The target is a group-specific protein from Bacillales, possibly a single domain of it.

Target sequence: MITFEIDQNLLEEQVSKELSKRLEAIEHRVTFWDTKELCKQTNMSLNFIKETFFYDPRFPKYRVGTKWLFPAKECEQFLITWLKEQSRG

Starting nanobody sequence: DVQLVESGGGLVQPGGSLRLSCVASGFTFSDYYMGWVRQAPGKGLEWVSEIFDEDMITYADSVKGRFAISRDNAKNTLYLQMNRLKPEDTAVYYCARGEPYKKYFDYAGQGTQVTVSS

Predicted structure:
């Protein structure tokens, strides 16, 4: 009979790899956020977004026709920076 | 030059409905945020709602679920459907315009009176 022990470091690596793979698939399918996706990705209401960072000059937002679009990668980087500023504010 | 003309106000009983309209001229309507602000007797201005497109709509907490903002870009017209009206909704309602990258409205109309009373 073959018995095995799960090395905690190896398990953490496998979970991390699988999580990264799933996150890449999600991120790859959403290049630009629309307003609905912005609210979903941030878990914030539109009212809150408009009162806090929507008009921050560093927040990447672009009007395309009659719609707003938000480049996903740039928004994620801005939000990390902005969030850190709020916690030590 | 820039003109915003509100209409549709009136006297209504509590629980009733009204639909406000605002006809815009003098600018490219679809390029701007549009919204409603109101002023109750003896009080300051209160922001009510604003719209850029169907996915960029916000409401003040006091009207959320009862009011619905919309726009018809082909007719240069902004609307506010007000349902389940309360005496606290009594105010002069102003149509307002704002530049898309700026937070504040830069023009407002003359307003239309809404009175909710028994």
């Amino acid at each position: 009979m073959i018995t095995f022990e799960i090395d905690q470091n190896l398990l953490e690596e496998q979970v991390s790899k699988e999580l990264s793979k799933r996150l890449e698939a999600i991120e790859h399918r959403v290049t630009f956020w629309d307003t609905k996706e912005l609210c979903k990705q941030t878990n914030m209401s539109l009212n809150f977004i408009k009162e806090t960072f929507f008009y921050d000059p560093r927040f990447p937002k672009y009007r395309v026709g009659t719609k707003w679009l938000f480049p996903a990668k740039e928004c994620e980087q801005f939000l990390i920076t902005w969030l850190k500023e709020q916690s030590r504010g | 030059d820039v003109q915003l003309v509100e209409s549709g106000g009136g006297l209504v009983q509590p629980g009733g409905s009204l639909r406000l309209s605002c006809v815009a001229s003098g600018f490219t309507f679809s390029d701007y945020y549009m919204g409603w602000v109101r002023q109750a007797p003896g009080k300051g201005l209160e922001w009510v709602s604003e719209i850029f497109d169907e996915d960029m709509i916000t409401y003040a907490d006091s009207v959320k679920g009862r009011f619905a903002i919309s726009r018809d870009n082909a007719k240069n017209t902004l609307y506010l459907q007000m349902n389940r009206l309360k005496p606290e909704d009594t105010a002069v309602y102003y149509c307002a315009r704002g530049e898309p990258y700026k937070k504040y409205f830069d023009y407002a109309g003359q307003g239309t009176q809404v009175t909710v009373s028994s």

The site spans target helices (Thr35, Leu46, Asn47, Lys50, Glu51), strands (Tyr62, Arg63, Lys67, Trp68) and loops (Asp34, Phe54, Tyr55, Lys61, Thr66). Residues are numbered sequentially along each chain, without an antibody numbering scheme.

Nothing here is measured in a lab: every structure and outcome is a computer prediction. Each candidate makes substitutions in the working design, the best binder so far. The starting nanobody has no reliably predicted position on the target.

## Candidate 1

What happens on changing tyrosine 33 to phenylalanine, methionine 56 to phenylalanine and lysine 103 to arginine?

Predicted binding is improved, and this becomes the working design. The binder now takes a definite position, with its Phe33 and Phe56 against target Phe54 and Trp68. Phe56 also reaches target Thr35, Leu46 and Lys50. Binder Arg103 lies against target Tyr55 and hydrogen-bonds to the backbone of Lys50 and Glu51. Burying aromatic surface probably helps, but no single substitution can be credited.

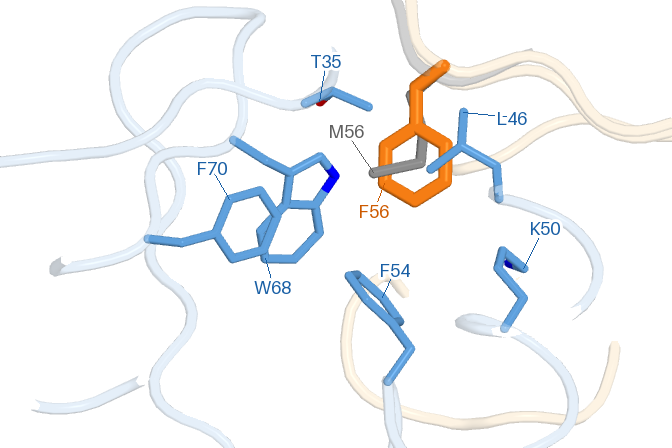
Methionine 56 to phenylalanine, with the old side chain gray, the new one orange, and target residues including Leu46, Phe54 and Trp68 blue. In every panel, a dashed line is a polar contact in that particular model; some don't hold up in repeat predictions, and the text doesn't count them.

## Candidate 2

How does phenylalanine 52 to aspartate fare?

It comes out far behind in the prediction and is dropped. Binder Phe52 rests against target Arg63, Thr66 and Trp68; with aspartate, the binder cannot be reliably placed. A small, charged group apparently cannot replace that packing, even near an arginine.

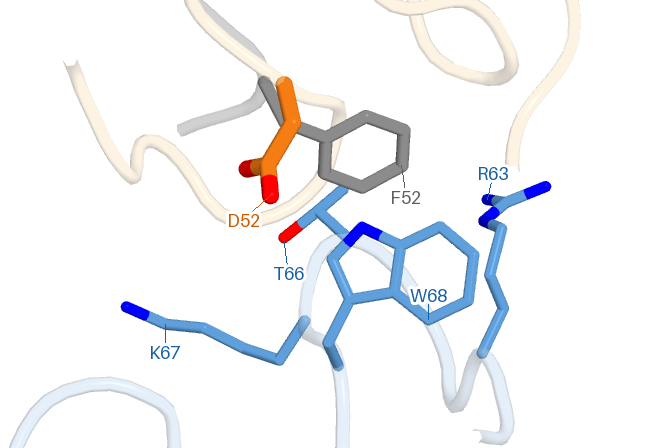
Phenylalanine 52 to aspartate, overlaid on the earlier pose beside target Arg63, Thr66 and Trp68.

## Candidate 3

What follows from phenylalanine 33 to glutamine, aspartate 53 to asparagine and threonine 58 to serine?

Predicted binding is greatly reduced, so the working design stays. No dependable complex forms. Previously, binder Phe33 touched target Phe54 and Trp68, Asp53 paired with target Lys67, and Thr58 met target Leu46 and Asn47. Losing either charge or nonpolar surface could be responsible.

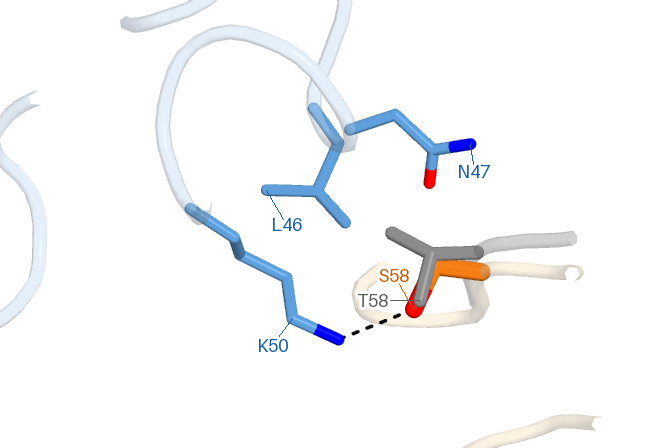
Threonine 58 to serine, with target Leu46, Asn47 and Lys50.

## Candidate 4

What does arginine 103 to serine do?

It sharply reduces predicted binding and is discarded. The binder's placement becomes uncertain. Serine is probably too short to cover target Tyr55 while reaching the backbone of Lys50 and Glu51, as arginine does.

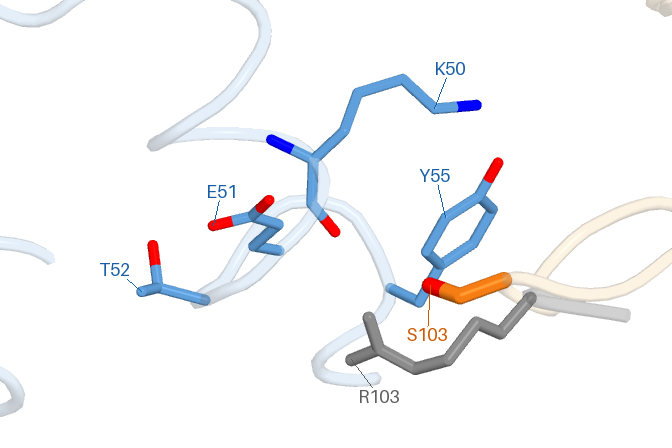
Arginine 103 to serine, overlaid on the earlier pose beside target Lys50, Glu51 and Tyr55.

## Candidate 5

Where does phenylalanine 33 to proline leave the design?

It comes out ahead in the prediction, and proline is kept. Binder Phe33 touched target Phe54 and Trp68, whereas Pro33 has no lasting contact. Binder Ser30 and Tyr101 gain hydrogen bonds to target Arg63, and Thr58 gains one to target Lys50. Meanwhile, binder Asp31 and Phe52 lose their Arg63 contacts, including Asp31's salt bridge. Proline may act indirectly by reshaping the binding loops.

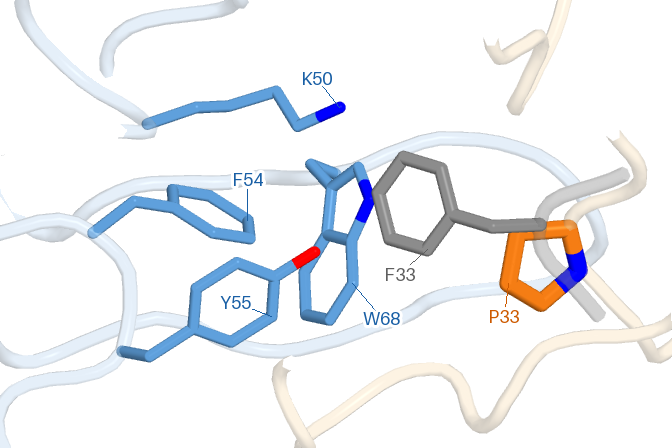
Phenylalanine 33 to proline, with target Lys50, Phe54, Tyr55 and Trp68.

## Candidate 6

What comes of aspartate 55 to leucine, phenylalanine 56 to serine and arginine 103 to isoleucine?

Predicted binding is greatly reduced, and none is kept. The binder has no clear position once it loses Asp55's salt bridges to target Lys36 and Lys67, Phe56's broad packing and Arg103's bond to the target backbone. Any of these losses could contribute.

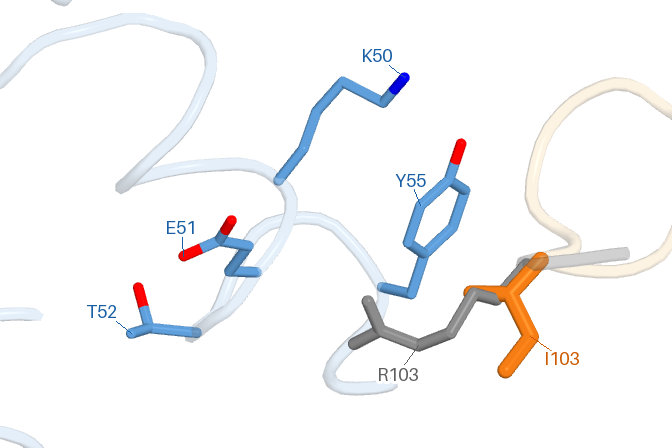
Arginine 103 to isoleucine, overlaid on the earlier pose beside target Lys50 and Tyr55.

## Candidate 7

How does aspartate 53 to glycine compare?

It falls far behind in the prediction and is set aside. The salt bridge to target Lys67 disappears, and glycine only grazes target Arg63 and Thr66. Binder Asp55 also loses target Lys36, and Pro100 loses target Trp68. New contacts, including a backbone bond between binder Glu54 and target Thr66, apparently do not compensate.

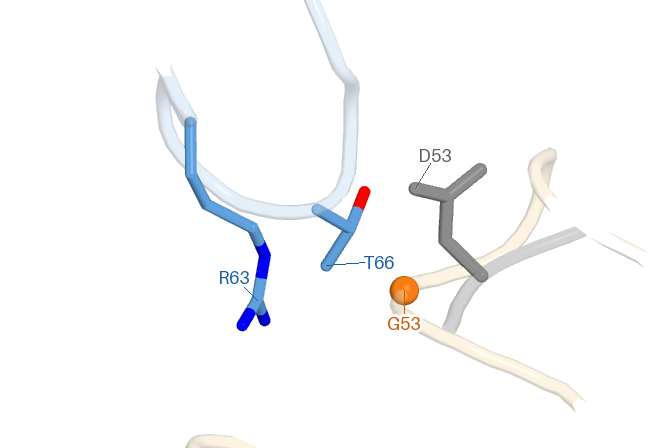
Aspartate 53 to glycine near target Arg63 and Thr66, with the old binder overlaid on the new pose.

## Candidate 8

What results from phenylalanine 52 to methionine, aspartate 53 to glycine and tyrosine 104 to glycine?

Predicted binding is improved, and all three enter the working design. Binder Phe52 touched target Lys50 and Trp68; Met52 lies against target Lys50, Phe54 and Tyr55 and makes backbone hydrogen bonds to Arg63 and Trp68. Binder Asp31 now bonds to target Arg63, and Glu54 to target Thr66, although salt bridges to target Lys36 and Lys67 are lost. Binder position 104 has no lasting contact before or after.

Gly53, harmful alone, thus depends on its context. Flexible methionine may let the glycine-containing loop settle against the target strands, though Gly104 could also contribute.

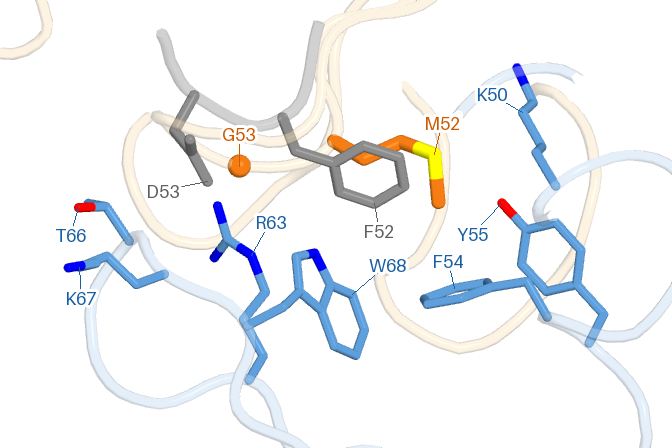
Phenylalanine 52 to methionine and aspartate 53 to glycine, with target Lys50, Phe54, Tyr55, Arg63 and Trp68.

## Candidate 9

What about tyrosine 59 to phenylalanine, proline 100 to glutamine and tyrosine 101 to isoleucine?

This candidate comes out behind in the prediction and is dropped. Binder position 59 keeps its backbone bond to target Asn47. Binder Pro100 and Tyr101 together covered target Lys61, Tyr62, Arg63 and Trp68, but their replacements hardly reach the target, which probably explains the decline.

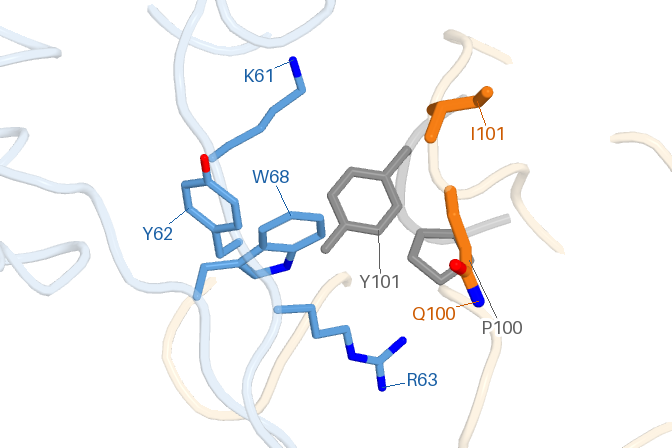
Proline 100 to glutamine and tyrosine 101 to isoleucine, with target Lys61, Tyr62, Arg63 and Trp68.

## Candidate 10

What is the effect of tyrosine 59 to isoleucine?

Predicted binding is essentially unchanged, and tyrosine stays. The bond to target Asn47 survives, although binder Phe56 loses contact with target Lys50. That bond uses the binder's backbone, which may explain why the side chain matters little.

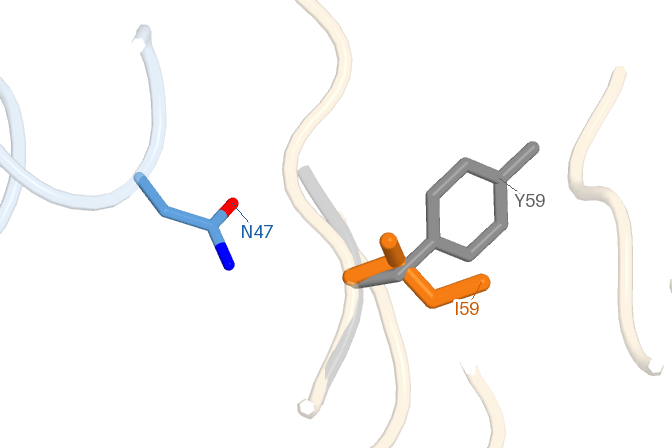
Tyrosine 59 to isoleucine beside target Asn47.

## Candidate 11

How do glutamate 50 to lysine, threonine 58 to glutamine and lysine 102 to phenylalanine fare together?

They greatly reduce predicted binding and are discarded. No trustworthy arrangement emerges. Binder Glu50 formed a salt bridge with target Lys50, and binder Thr58 hydrogen-bonded to that same lysine, while Lys102 only brushed target Tyr55. Repulsion from the reversed charge is a plausible cause, though it is not tested alone.

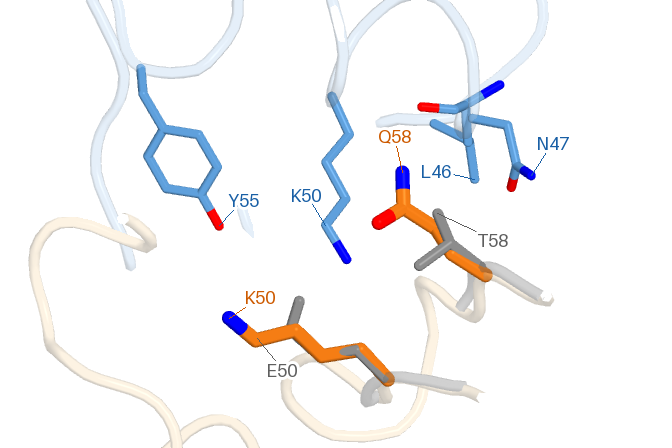
Glutamate 50 to lysine and threonine 58 to glutamine, overlaid on the earlier pose beside target Leu46, Asn47 and Lys50.

## Candidate 12

What happens with methionine 52 to isoleucine, phenylalanine 56 to leucine and tyrosine 101 to methionine?

The prediction puts this far behind the working design, which stays. Binder Ile52 touches target Trp68 but no longer Lys50, Phe54 or Tyr55. Leu56 misses target Leu46 and Lys50, and Met101 loses target Tyr62 and the bond to Arg63's backbone. Thinner coverage seems to outweigh new contacts by binder Asp55.

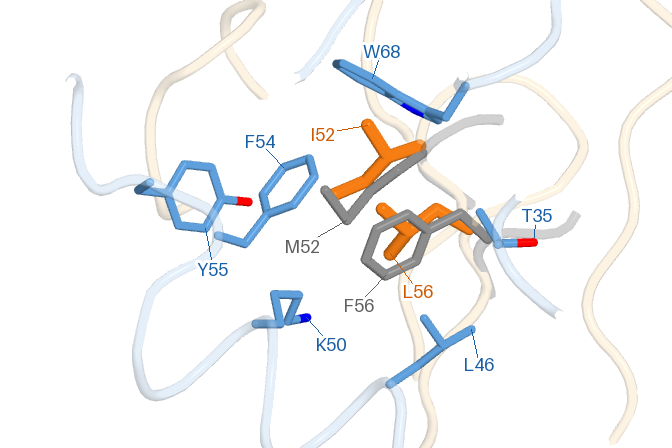
Methionine 52 to isoleucine and phenylalanine 56 to leucine, with target Leu46, Lys50, Phe54 and Trp68.

## Candidate 13

What follows from glutamate 50 to aspartate, methionine 52 to tryptophan and phenylalanine 56 to leucine?

Predicted binding is sharply reduced, and nothing is carried forward. The binder loses its defined position. Aspartate may fall short of target Lys50, tryptophan may crowd methionine's space, and leucine offers less surface than phenylalanine. These effects cannot be separated.

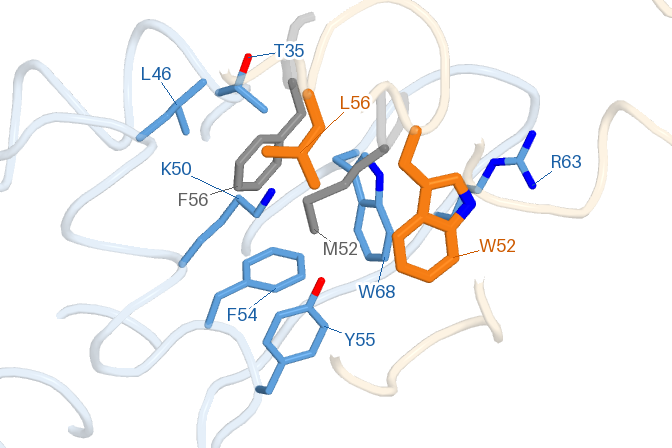
Methionine 52 to tryptophan and phenylalanine 56 to leucine, with target Lys50, Phe54, Tyr55 and Trp68.

## Candidate 14

Where do serine 30 to threonine, aspartate 31 to glycine and phenylalanine 56 to tryptophan lead?

The candidate comes out far behind in the prediction and is dropped. Binder positions 30 and 31 keep their backbone bonds to target Arg63, and Trp56 touches the same residues as Phe56. Binder Met52 loses target Tyr55, and Asp55 its bond to target Thr35. The larger ring might displace its neighbours, but the contacts do not explain so large a drop.

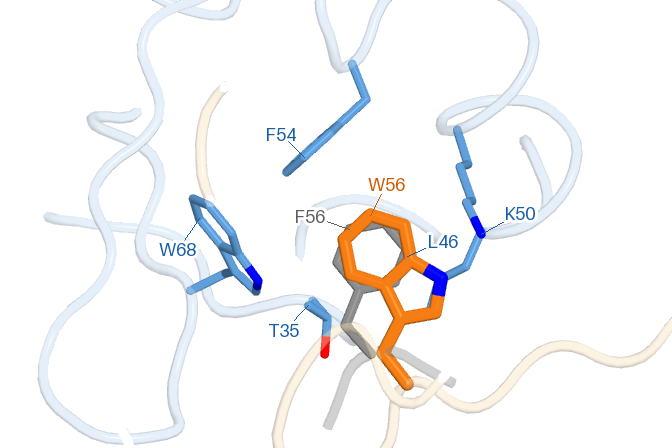
Phenylalanine 56 to tryptophan, with target Thr35, Leu46, Lys50, Phe54 and Trp68.

## Candidate 15

What comes of methionine 52 to phenylalanine, glutamate 54 to aspartate and tyrosine 101 to glycine?

Predicted binding is greatly reduced, so the working design stands. Binder Asp54 preserves the bonds to target Thr66, but Phe52 lacks methionine's contacts with target Lys50, Tyr55 and Arg63. Binder Gly101 gives up tyrosine's packing and hydrogen bond. Either loss may matter, and Phe52 also fares poorly beside Gly53 in candidate 7.

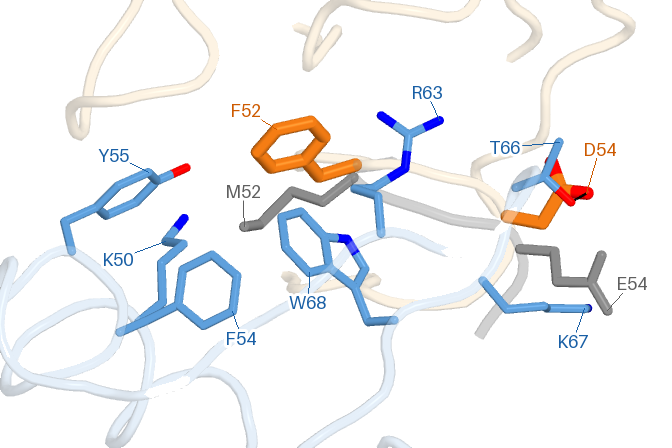
Methionine 52 to phenylalanine and glutamate 54 to aspartate, with target Phe54, Tyr55, Thr66 and Trp68.

## Candidate 16

How do glycine 53 to serine, aspartate 55 to glutamate and proline 100 to arginine compare?

They come out far behind in the prediction and are not kept. Binder Glu55 remains near the like-charged target Asp34. Arg100 loses proline's packing against target Arg63 and Trp68, and binder Glu54 loses its bonds to target Thr66. Binder Ser53 makes little contact itself, so replacing glycine and proline may disturb the loop shapes.

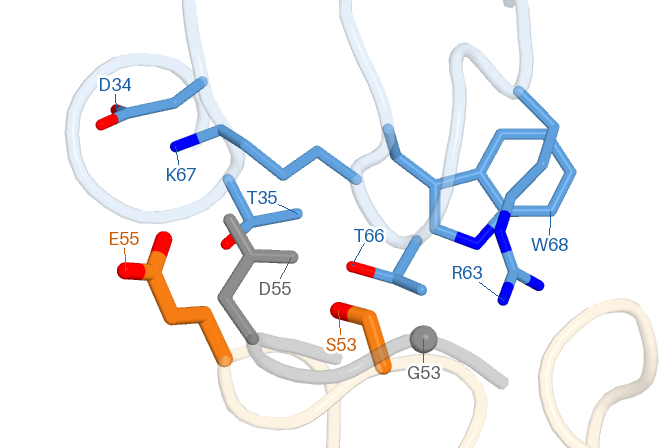
Glycine 53 to serine and aspartate 55 to glutamate, with target Asp34, Thr35, Thr66 and Trp68.

## The resulting design

Candidate 8 is the best overall, with a confidently modelled interface and predicted binding far better than at the start. It carries Pro33, Met52, Gly53, Phe56, Arg103 and Gly104.

Final sequence: DVQLVESGGGLVQPGGSLRLSCVASGFTFSDYPMGWVRQAPGKGLEWVSEIMGEDFITYADSVKGRFAISRDNAKNTLYLQMNRLKPEDTAVYYCARGEPYKRGFDYAGQGTQVTVSS

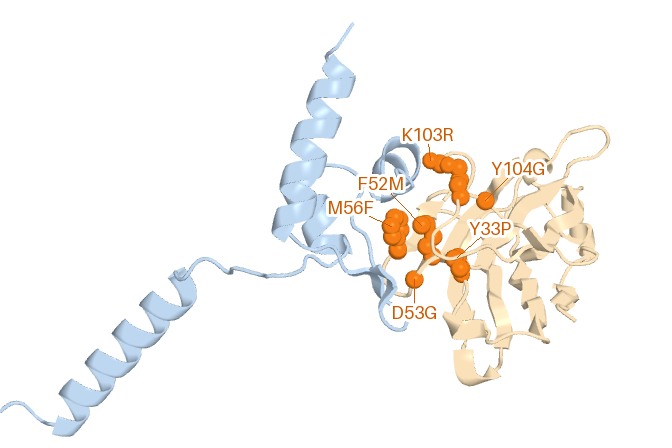
The final complex, with the target pale blue, the binder pale orange and side chains that differ from the start as orange spheres.

The predictions favor a binder that covers target Phe54, Tyr55 and Trp68 with well-fitted, largely nonpolar side chains: flexible methionine at 52, phenylalanine at 56, proline at 100 and tyrosine at 101. Around these, they favor binder Glu50 and Thr58 as polar partners for target Lys50, and a long arginine at 103 to reach the target backbone. Loop shape also appears to count, with proline at binder position 33, glycine at 53 when accompanied by Met52 and Gly104, and backbone bonds to target Arg63, Thr66 and Trp68. Binder position 59 seems tolerant.

The clearest things to avoid in the binder are aspartate at 52, serine at 103 and glycine at 53 on its own. Less certainly, because the substitutions come in groups, the predictions also disfavor a positive charge at 50, a smaller or larger side chain at 56, and replacing Pro100 or Tyr101.